# Heavy- and Light-Chain Edits in an Antibody Fv Against a LytTR DNA-Binding Domain

The surface covered by this antibody Fv has three parts: the end of a helix carrying a tryptophan, a leucine and an acidic residue; two neighboring strands rich in polar side chains; and loops that bring in both charges and a proline-glycine turn. It belongs to a LytTR family DNA-binding domain-containing protein from Bacteroidota. Domains of this family typically bind DNA in bacterial gene regulators.

Target sequence: MSTFIYYAFTIAHLVLKDGEQIRVGLTMDELEEKLDPDDFFRVNRQHIIHVGSINSIQQYSSNKLRVVLKREPGREVVVSREKVPLFKQWLDK

Starting design, heavy and light variable domains: VH: QVQLQESGPGLVKPSETLSLTCSVSGGIIRVYRYTWIRQPPGKGLEWVGYIDADGDASYNPSLKSRITISVAPSKNHFSLELTSMTAADTAVYYCARMSIDYVEDGTYWGQGTLVTVSS VL: DIVMTQSPVSLPVTPGEPASISCNSSQSLLDPFGTNYLDWYLQKPGQSPKLMIYLASKRDFGVPDRFSGSGSGTDFTLKISRVEAEDVGVYYCMQSLEDPHTFGPGTRVDIK

Predicted structure:
Amino acid sequence: MSTFIYYAFTIAHLVLKDGEQIRVGLTMDELEEKLDPDDFFRVNRQHIIHVGSINSIQQYSSNKLRVVLKREPGREVVVSREKVPLFKQWLDK
Amino acid sequence: QVQLQESGPGLVKPSETLSLTCSVSGGIIRVYRYTWIRQPPGKGLEWVGYIDADGDASYNPSLKSRITISVAPSKNHFSLELTSMTAADTAVYYCARMSIDYVEDGTYWGQGTLVTVSS
Amino acid sequence: DIVMTQSPVSLPVTPGEPASISCNSSQSLLDPFGTNYLDWYLQKPGQSPKLMIYLASKRDFGVPDRFSGSGSGTDFTLKISRVEAEDVGVYYCMQSLEDPHTFGPGTRVDIK
Repeated sequence: MSTFIYYAFTIAHLVLKDGEQIRVGLTMDELEEKLDPDDFFRVNRQHIIHVGSINSIQQYSSNKLRVVLKREPGREVVVSREKVPLFKQWLDK
Repeated sequence: QVQLQESGPGLVKPSETLSLTCSVSGGIIRVYRYTWIRQPPGKGLEWVGYIDADGDASYNPSLKSRITISVAPSKNHFSLELTSMTAADTAVYYCARMSIDYVEDGTYWGQGTLVTVSS
Repeated sequence: DIVMTQSPVSLPVTPGEPASISCNSSQSLLDPFGTNYLDWYLQKPGQSPKLMIYLASKRDFGVPDRFSGSGSGTDFTLKISRVEAEDVGVYYCMQSLEDPHTFGPGTRVDIK
């Protein structure tokens, strides 16, 4: 399932696996709380990703990771330093 | 260290279905693509397809109508079914766990199993 | 599909001498952030393929530093600075930028 959520223009946008985008009337915090944590991970303030959206994971800096998304590989999706240990644990499920 | 082991019949009759299973020590983990690759005798490697832990699969278009790849995370297995076998499908079939995490690579291959299509 | 080609088809080598293998792709393997999705595998006689180099230039765990990868976009090279007897086998490049993943036809490295 190549799905992710991003926040832009004061609202959350759900990107579906076919590329369709749906504006969502929930905050990113509310979405993080409601989405299944086994399948979704909030990588930073502006992005929640589904595990199936990941094409690859690469070093971004000594303390950060870059997630390359299957559908939008040019989008800058960076796992914050504080989240990296939790992200790795989440991937190892 | 992860180990992968192919199992299934070594001989398949023409027009029948090949069914192979790969057991994966260490389990089925989301960061990996559980992959089938084949190699006809004396020839190069051909990517057959993969499945991830969530059951999302991707197939080689040259075989797509004949392939089914499945995953059973609770049993630490993934499998390949290839229908309508012909002599052209005779090959060593490998299973592999391929990493999407290029910070720490974890790619491993099984030993391979020869499948011969013969009357 | 991205077509991968390799040269030479066969490469006889003398132990202790350098060896070089080329790989070409029909499309760029470079992502928007400068990463090349090109891997090198070695298949020794009677064995499964083993990953040697990933992302064009990174050695897998346990791969000797006499192996190096270089190149970008559509042109890639694997070099062995001093060939040893254990290095014989068939070397395959593979792209993982797009599905289906595709292999080169292989380069056979043999001792003269």

Numbering runs sequentially along each chain. H: and L: mark the antibody chains; residues without a prefix belong to the target. Structures and binding changes alike are computed by a structure prediction model, not measured, so whether any design really binds is unknown.

In the starting design, CDR-H1 reaches the helix end around Trp90, Leu91 and Asp92. CDR-H3 lies along the strand from Ser56 to Gln59, where H:Ile100 and H:Tyr102 each form backbone-to-backbone hydrogen bonds with Ile57. CDR-L1 covers Arg66, Pro73 and Gly74.

1. The first design makes H:Arg30Thr in CDR-H1, and it is predicted to be deleterious. H:Arg30 hydrogen-bonds to the backbone of Asp38 and Trp90 and packs against Val51, Trp90 and Lys93. The model cannot place H:Thr30 with confidence. A likely reason is that threonine is too short and lacks the charge to replace these contacts. The starting design remains the incumbent.

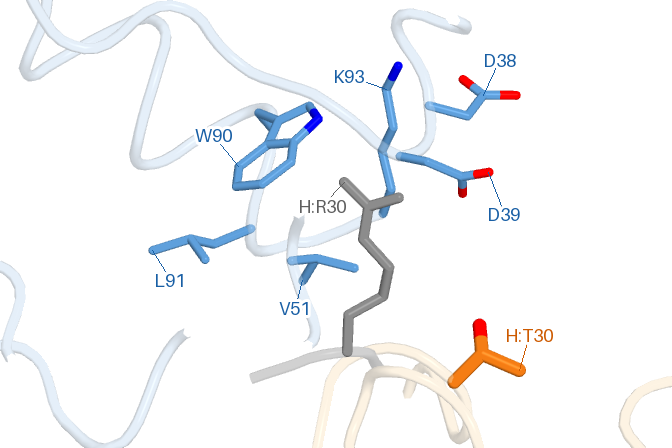
H:Arg30Thr laid onto the earlier design's pose, with the old side chain gray, the new one orange and target Asp38, Asp39, Val51, Trp90, Leu91 and Lys93 blue. Throughout, dashed lines are the polar contacts of just the one model drawn; the discussion ignores those that don't recur across predictions.

2. Next door, H:Ile29Gly is predicted to be beneficial, and it is carried forward. H:Ile29 rests against Asp92, whereas H:Gly29 has no steady contact with the target. The old contact set a greasy side chain against a charged one, so probably little of value is lost with it.

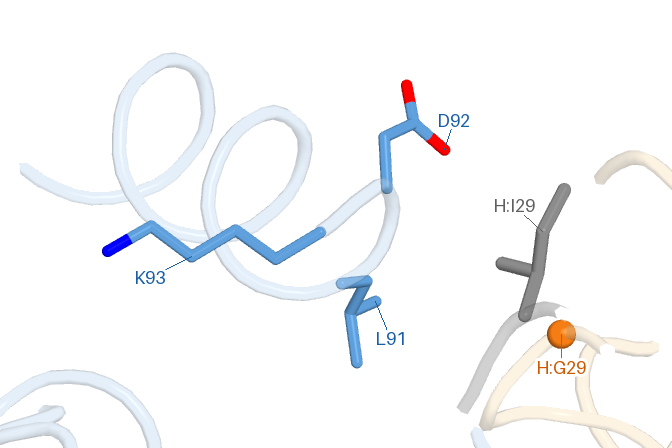
H:Ile29Gly near target Leu91, Asp92 and Lys93.

3. This design pairs H:Arg33Leu in CDR-H1 with H:Ile100Ala in CDR-H3. The pair is expected to hurt badly. H:Arg33 hydrogen-bonds to Asn55, while H:Ile100 packs on Ile54 and Asn55 and pairs with Ile57 through the backbone. Neither replacement is placed confidently. Both new side chains are smaller, and leucine cannot hydrogen-bond, but the design does not show which edit does the damage. The incumbent stands.

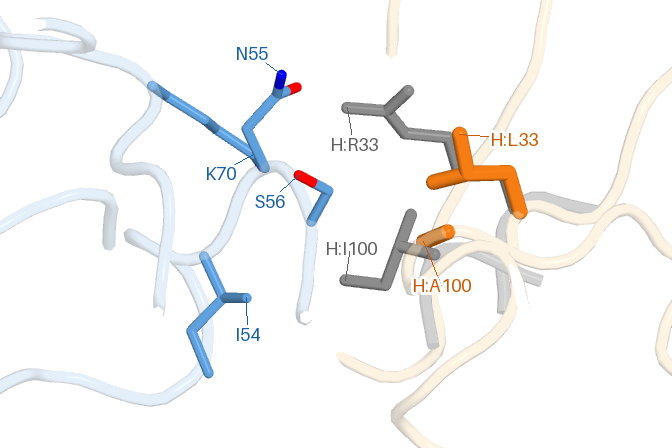
H:Ile100Ala and H:Arg33Leu laid onto the earlier design's pose, near target Ile54, Asn55, Ser56 and Lys70.

4. H:Val31Lys, again in CDR-H1, brings a large predicted gain and joins the incumbent. H:Val31 packs on Leu91; H:Lys31 instead forms a salt bridge with Asp92, and H:Arg30 picks up packing on Trp90. The simplest inference is that a positive charge suits this acidic spot better than a small greasy side chain does.

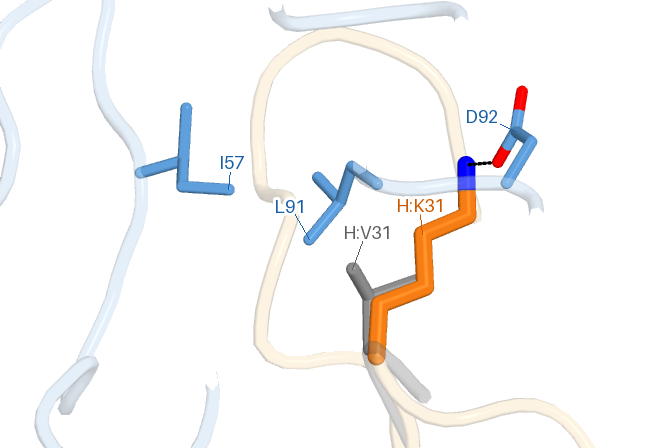
H:Val31Lys near target Ile57, Leu91 and Asp92.

5. With H:Arg33Tyr, predicted affinity falls sharply. H:Arg33 hydrogen-bonds to both the side chain and the backbone of Asn55, despite sitting near the like-charged Lys70. H:Tyr33 has no confident placement. Tyrosine is polar but uncharged and differently shaped, and it apparently cannot take over the arginine's role. The edit is dropped.

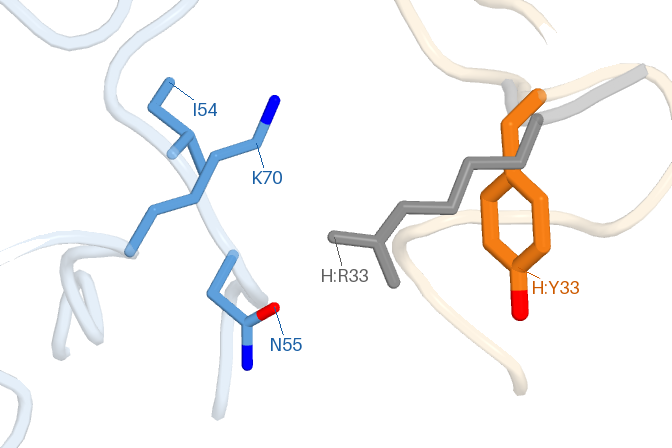
H:Arg33Tyr laid onto the earlier design's pose, near target Ile54, Asn55 and Lys70.

6. H:Ile100Tyr in CDR-H3 is combined with L:Thr35Ser in CDR-L1, for a large predicted loss. H:Tyr100 keeps the backbone pairing with Ile57 and packs on Ile54, Ser56 and Ile57, but no longer on Asn55. L:Ser35 keeps its hydrogen bond to Gln58 without the packing. Elsewhere, H:Arg33 trades its bond to the Asn55 side chain for one to the Ile54 backbone, H:Arg30 leaves Trp90, and L:Phe33 leaves Val68. The bulk of tyrosine may cause this shift, though the two edits are not separated. The incumbent is unchanged.

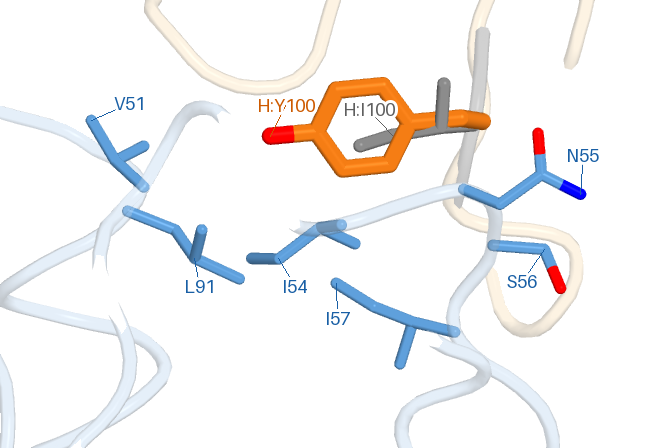
H:Ile100Tyr near target Val51, Ile54, Asn55, Ser56, Ile57 and Leu91.

7. Here H:Lys31Val reverses an earlier edit, alongside H:Ala57Thr in CDR-H2. Predicted affinity is much lower. H:Val31 returns to Leu91 and gives up the salt bridge with Asp92, while position 57 has no steady target contact before or after. H:Arg30 also loses Trp90, and H:Glu104 loses its packing on Lys88. The missing charge pair fits the result, in line with design 4, although H:Ala57Thr could contribute. H:Lys31 and H:Ala57 both stay.

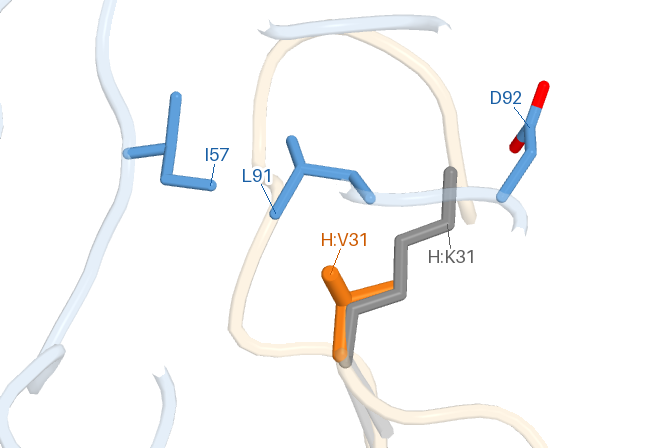
H:Lys31Val near target Ile57, Leu91 and Asp92.

8. On the light chain, L:Pro32Asn is expected to hurt. L:Pro32 packs on Pro73 and Gly74; L:Asn32 makes no steady contact. L:Asp31 gains a salt bridge with Arg66, but L:Phe33 loses Val68 and L:Tyr37 loses its hydrogen bond to Ser56. Polar asparagine is probably a poorer match for the nonpolar turn. Proline is retained.

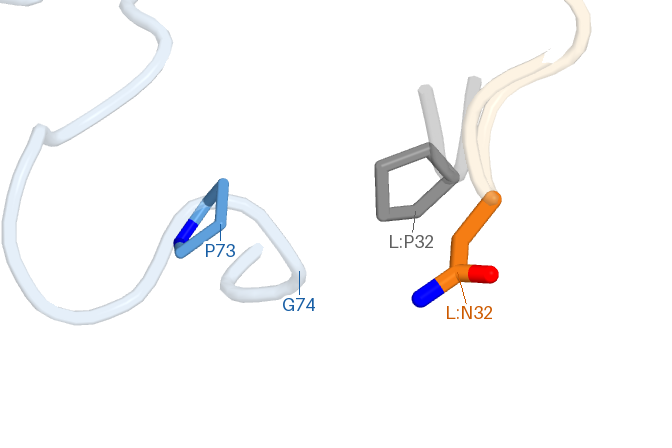
L:Pro32Asn near target Pro73 and Gly74.

9. H:Val103Pro in CDR-H3 is predicted to be strongly deleterious. H:Val103 packs on Gln58 and Gln59, and H:Pro103 steadily touches neither. H:Tyr102 loses its backbone pairing with Ile57, H:Glu104 its packing on Lys88, and L:Pro32 its packing on Pro73. New packing of H:Ile100 on Ile57 and a salt bridge from H:Asp101 to Lys88 do not make up the difference. Proline's rigidity may be what disturbs the loop. Valine stays.

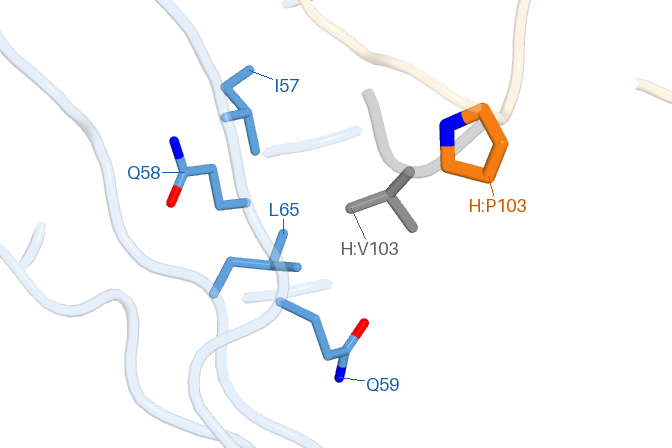
H:Val103Pro near target Ile57, Gln58, Gln59 and Leu65.

10. L:Phe33Arg in CDR-L1 is predicted to be neutral, and it is not adopted. L:Phe33 packs on Arg66, Val68 and Gly74. L:Arg33 sits close to the like-charged Arg66, but it forms a salt bridge with Glu76, hydrogen-bonds to the backbone of Gly74 and packs on both. The attraction and the repulsion may roughly cancel.

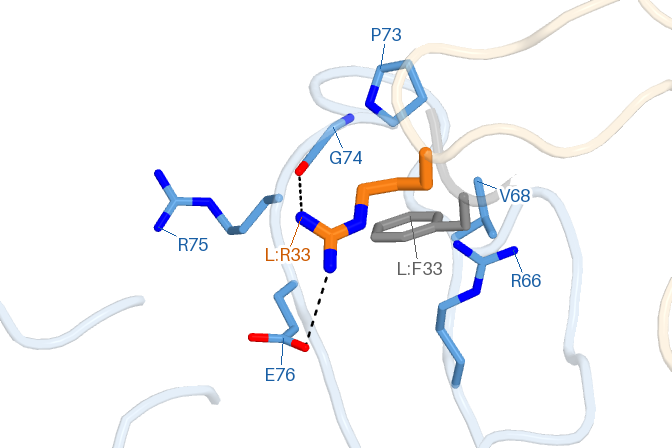
L:Phe33Arg near target Arg66, Val68, Pro73, Gly74, Arg75 and Glu76.

11. H:Arg30Lys keeps the positive charge, yet the predicted loss is large. In the incumbent, H:Arg30 also has a salt bridge with Asp38. H:Lys30 lacks it, while keeping the hydrogen bonds to the backbone of Asp38 and Trp90, keeping the packing, and adding Leu91. H:Ile100 gains packing on Ile57. The missing salt bridge may matter, but the contacts do not fully explain so large a drop. Arginine remains.

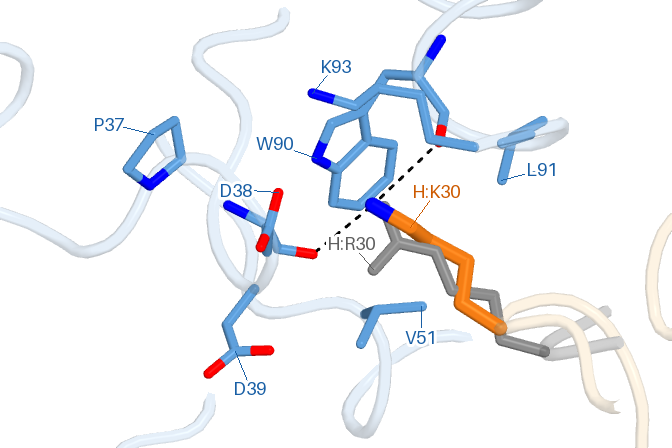
H:Arg30Lys near target Pro37, Asp38, Asp39, Val51, Trp90, Leu91 and Lys93.

12. H:Arg33Gly is expected to hurt severely. The arginine's hydrogen bonds to Asn55 have no substitute, since glycine has no side chain to offer, and H:Gly33 is not confidently placed. The incumbent keeps H:Arg33.

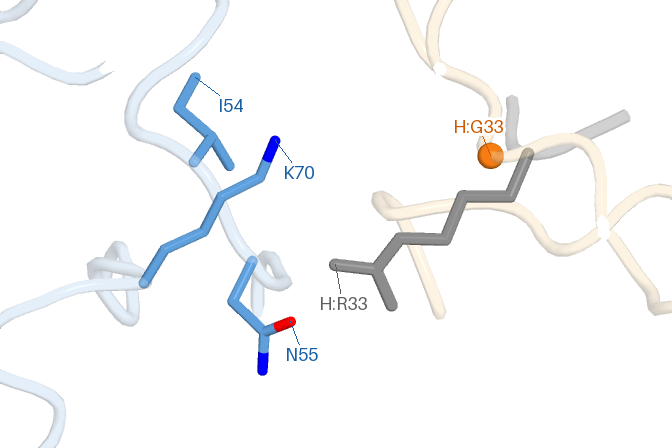
H:Arg33Gly near target Ile54, Asn55 and Lys70.

13. H:Arg30Gln is another large predicted loss. H:Gln30 still packs on Val51, but the salt bridge with Asp38, the hydrogen bonds to the backbone of Asp38 and Trp90, and the packing on Trp90 and Lys93 all disappear. H:Ile100 gains packing on Ile57. Glutamine is polar but uncharged, which plausibly leaves it a weak stand-in. The edit is set aside.

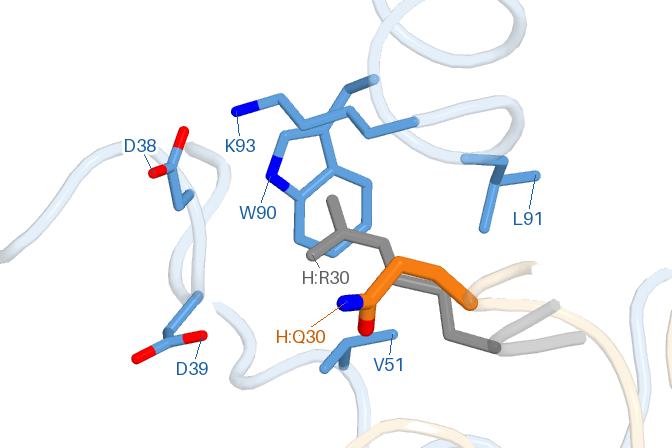
H:Arg30Gln near target Asp38, Asp39, Val51, Trp90, Leu91 and Lys93.

14. H:Asp54Gly in CDR-H2 and H:Val103Tyr in CDR-H3 arrive together, and predicted affinity is about the same. H:Asp54 has only marginal contact with His50, Val51 and Gly52, and H:Gly54 has none that is steady. H:Tyr103 keeps Gln58 but not Gln59. H:Tyr102 loses Ser56 and its backbone pairing with Ile57, and H:Glu104 loses its packing on Lys88. The contacts alone do not explain why these losses cost so little. Neither edit is carried forward.

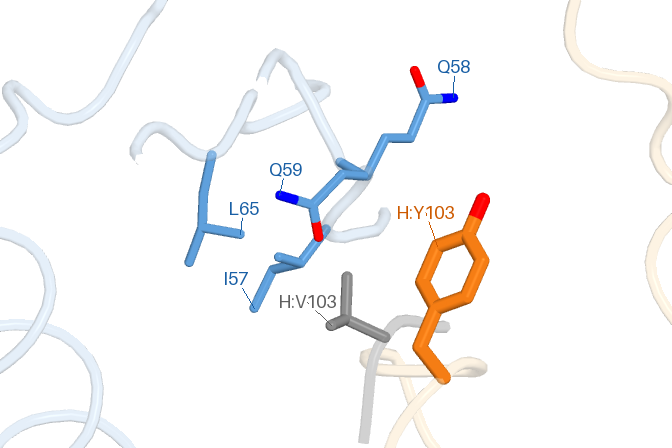
H:Val103Tyr near target Ile57, Gln58, Gln59 and Leu65.

15. Two prolines enter CDR-H3 with H:Ile100Pro and H:Tyr102Pro, and the pair is predicted to be highly deleterious. The original residues both pair with the Ile57 backbone, and they pack on Ile54, Asn55 and Ser56. Neither proline is placed confidently. Proline's constrained backbone is poorly suited to such pairing, a likely reason for the loss, though the edits cannot be ranked against each other. The incumbent holds.

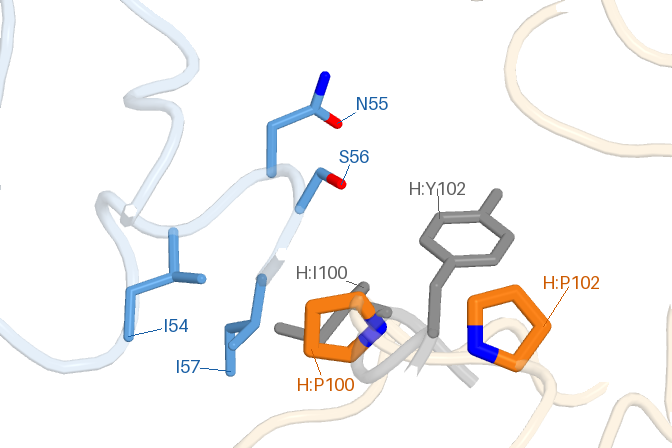
H:Ile100Pro and H:Tyr102Pro near target Ile54, Asn55, Ser56 and Ile57.

16. L:Phe33Leu gives a predicted loss. L:Leu33 still packs on Arg66 and Gly74 but no longer reaches Val68. Leucine is smaller and not aromatic, and unlike arginine at this position it brings no charge to pair with Glu76. Phenylalanine stays.

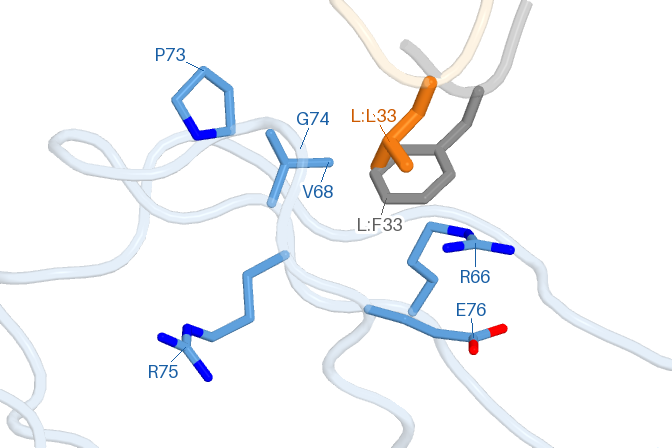
L:Phe33Leu near target Arg66, Val68, Pro73, Gly74, Arg75 and Glu76.

17. H:Glu104Asp in CDR-H3 comes with L:Thr35Val in CDR-L1, and the pair is expected to help; both edits are adopted. H:Asp104 keeps the salt bridge with Lys88 but loses the packing. L:Val35 gives up the hydrogen bond to Gln58 for slight contact with Gln58 and Arg66. H:Val103 gains packing on Leu65, which may contribute, but the contacts do not settle the cause or divide the credit.

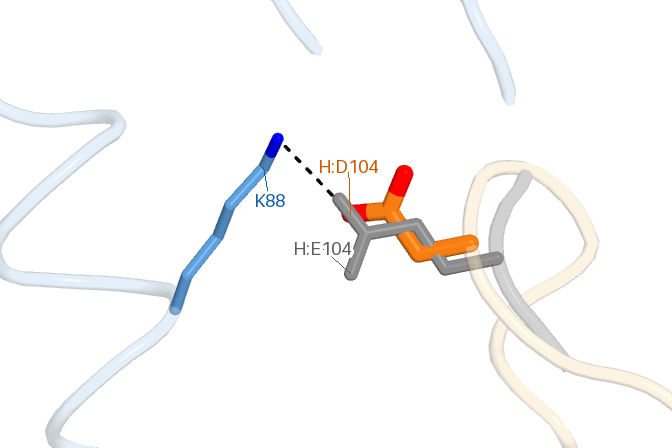
H:Glu104Asp near target Lys88.

The overall best is therefore the design carrying H:Ile29Gly, H:Val31Lys, H:Glu104Asp and L:Thr35Val. Its predicted affinity is far higher than that of the starting design, and its modelled interface is confident.

Final design, heavy and light variable domains: VH: QVQLQESGPGLVKPSETLSLTCSVSGGIGRKYRYTWIRQPPGKGLEWVGYIDADGDASYNPSLKSRITISVAPSKNHFSLELTSMTAADTAVYYCARMSIDYVDDGTYWGQGTLVTVSS VL: DIVMTQSPVSLPVTPGEPASISCNSSQSLLDPFGVNYLDWYLQKPGQSPKLMIYLASKRDFGVPDRFSGSGSGTDFTLKISRVEAEDVGVYYCMQSLEDPHTFGPGTRVDIK

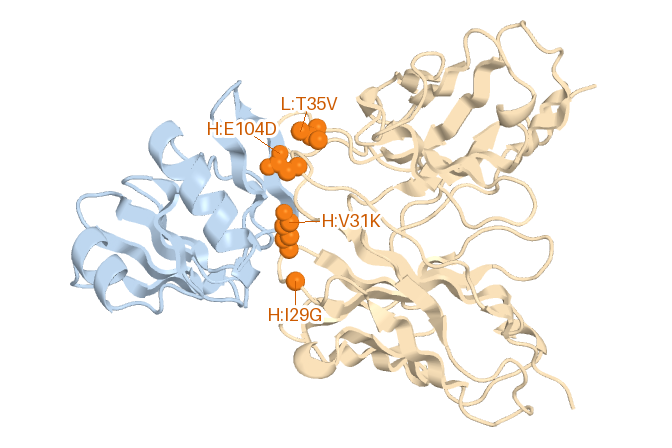
The whole final complex, with the target pale blue, the binder pale orange and the side chains that differ from the start shown as orange spheres.

What this target wants, as far as the predictions show, is charge at the helix end and a well-paired loop along the strand. In CDR-H1 they favor arginine at H:30, where threonine, lysine and glutamine all lose, so positive charge alone is not enough. They favor lysine at H:31, facing Asp92, and arginine at H:33, bonded to Asn55; tyrosine and glycine each fail there alone. Glycine is preferred to isoleucine at H:29.

In CDR-H3, isoleucine at H:100 and tyrosine at H:102 look worth keeping for their pairing with Ile57, although every edit to them came with another. Valine suits H:103: proline hurts there, while tyrosine is tolerated alongside H:Asp54Gly. An acidic residue at H:104 can pair with Lys88, but the preference for aspartate over glutamate is unproven.

In CDR-L1, the predictions favor proline over asparagine at L:32, against the Pro73-Gly74 turn. At L:33 they favor phenylalanine, with arginine about equal and leucine worse. Valine at L:35 is promising but was never tested alone. The clearest things to avoid are losing the arginines of CDR-H1 and putting proline into the strand-pairing part of CDR-H3.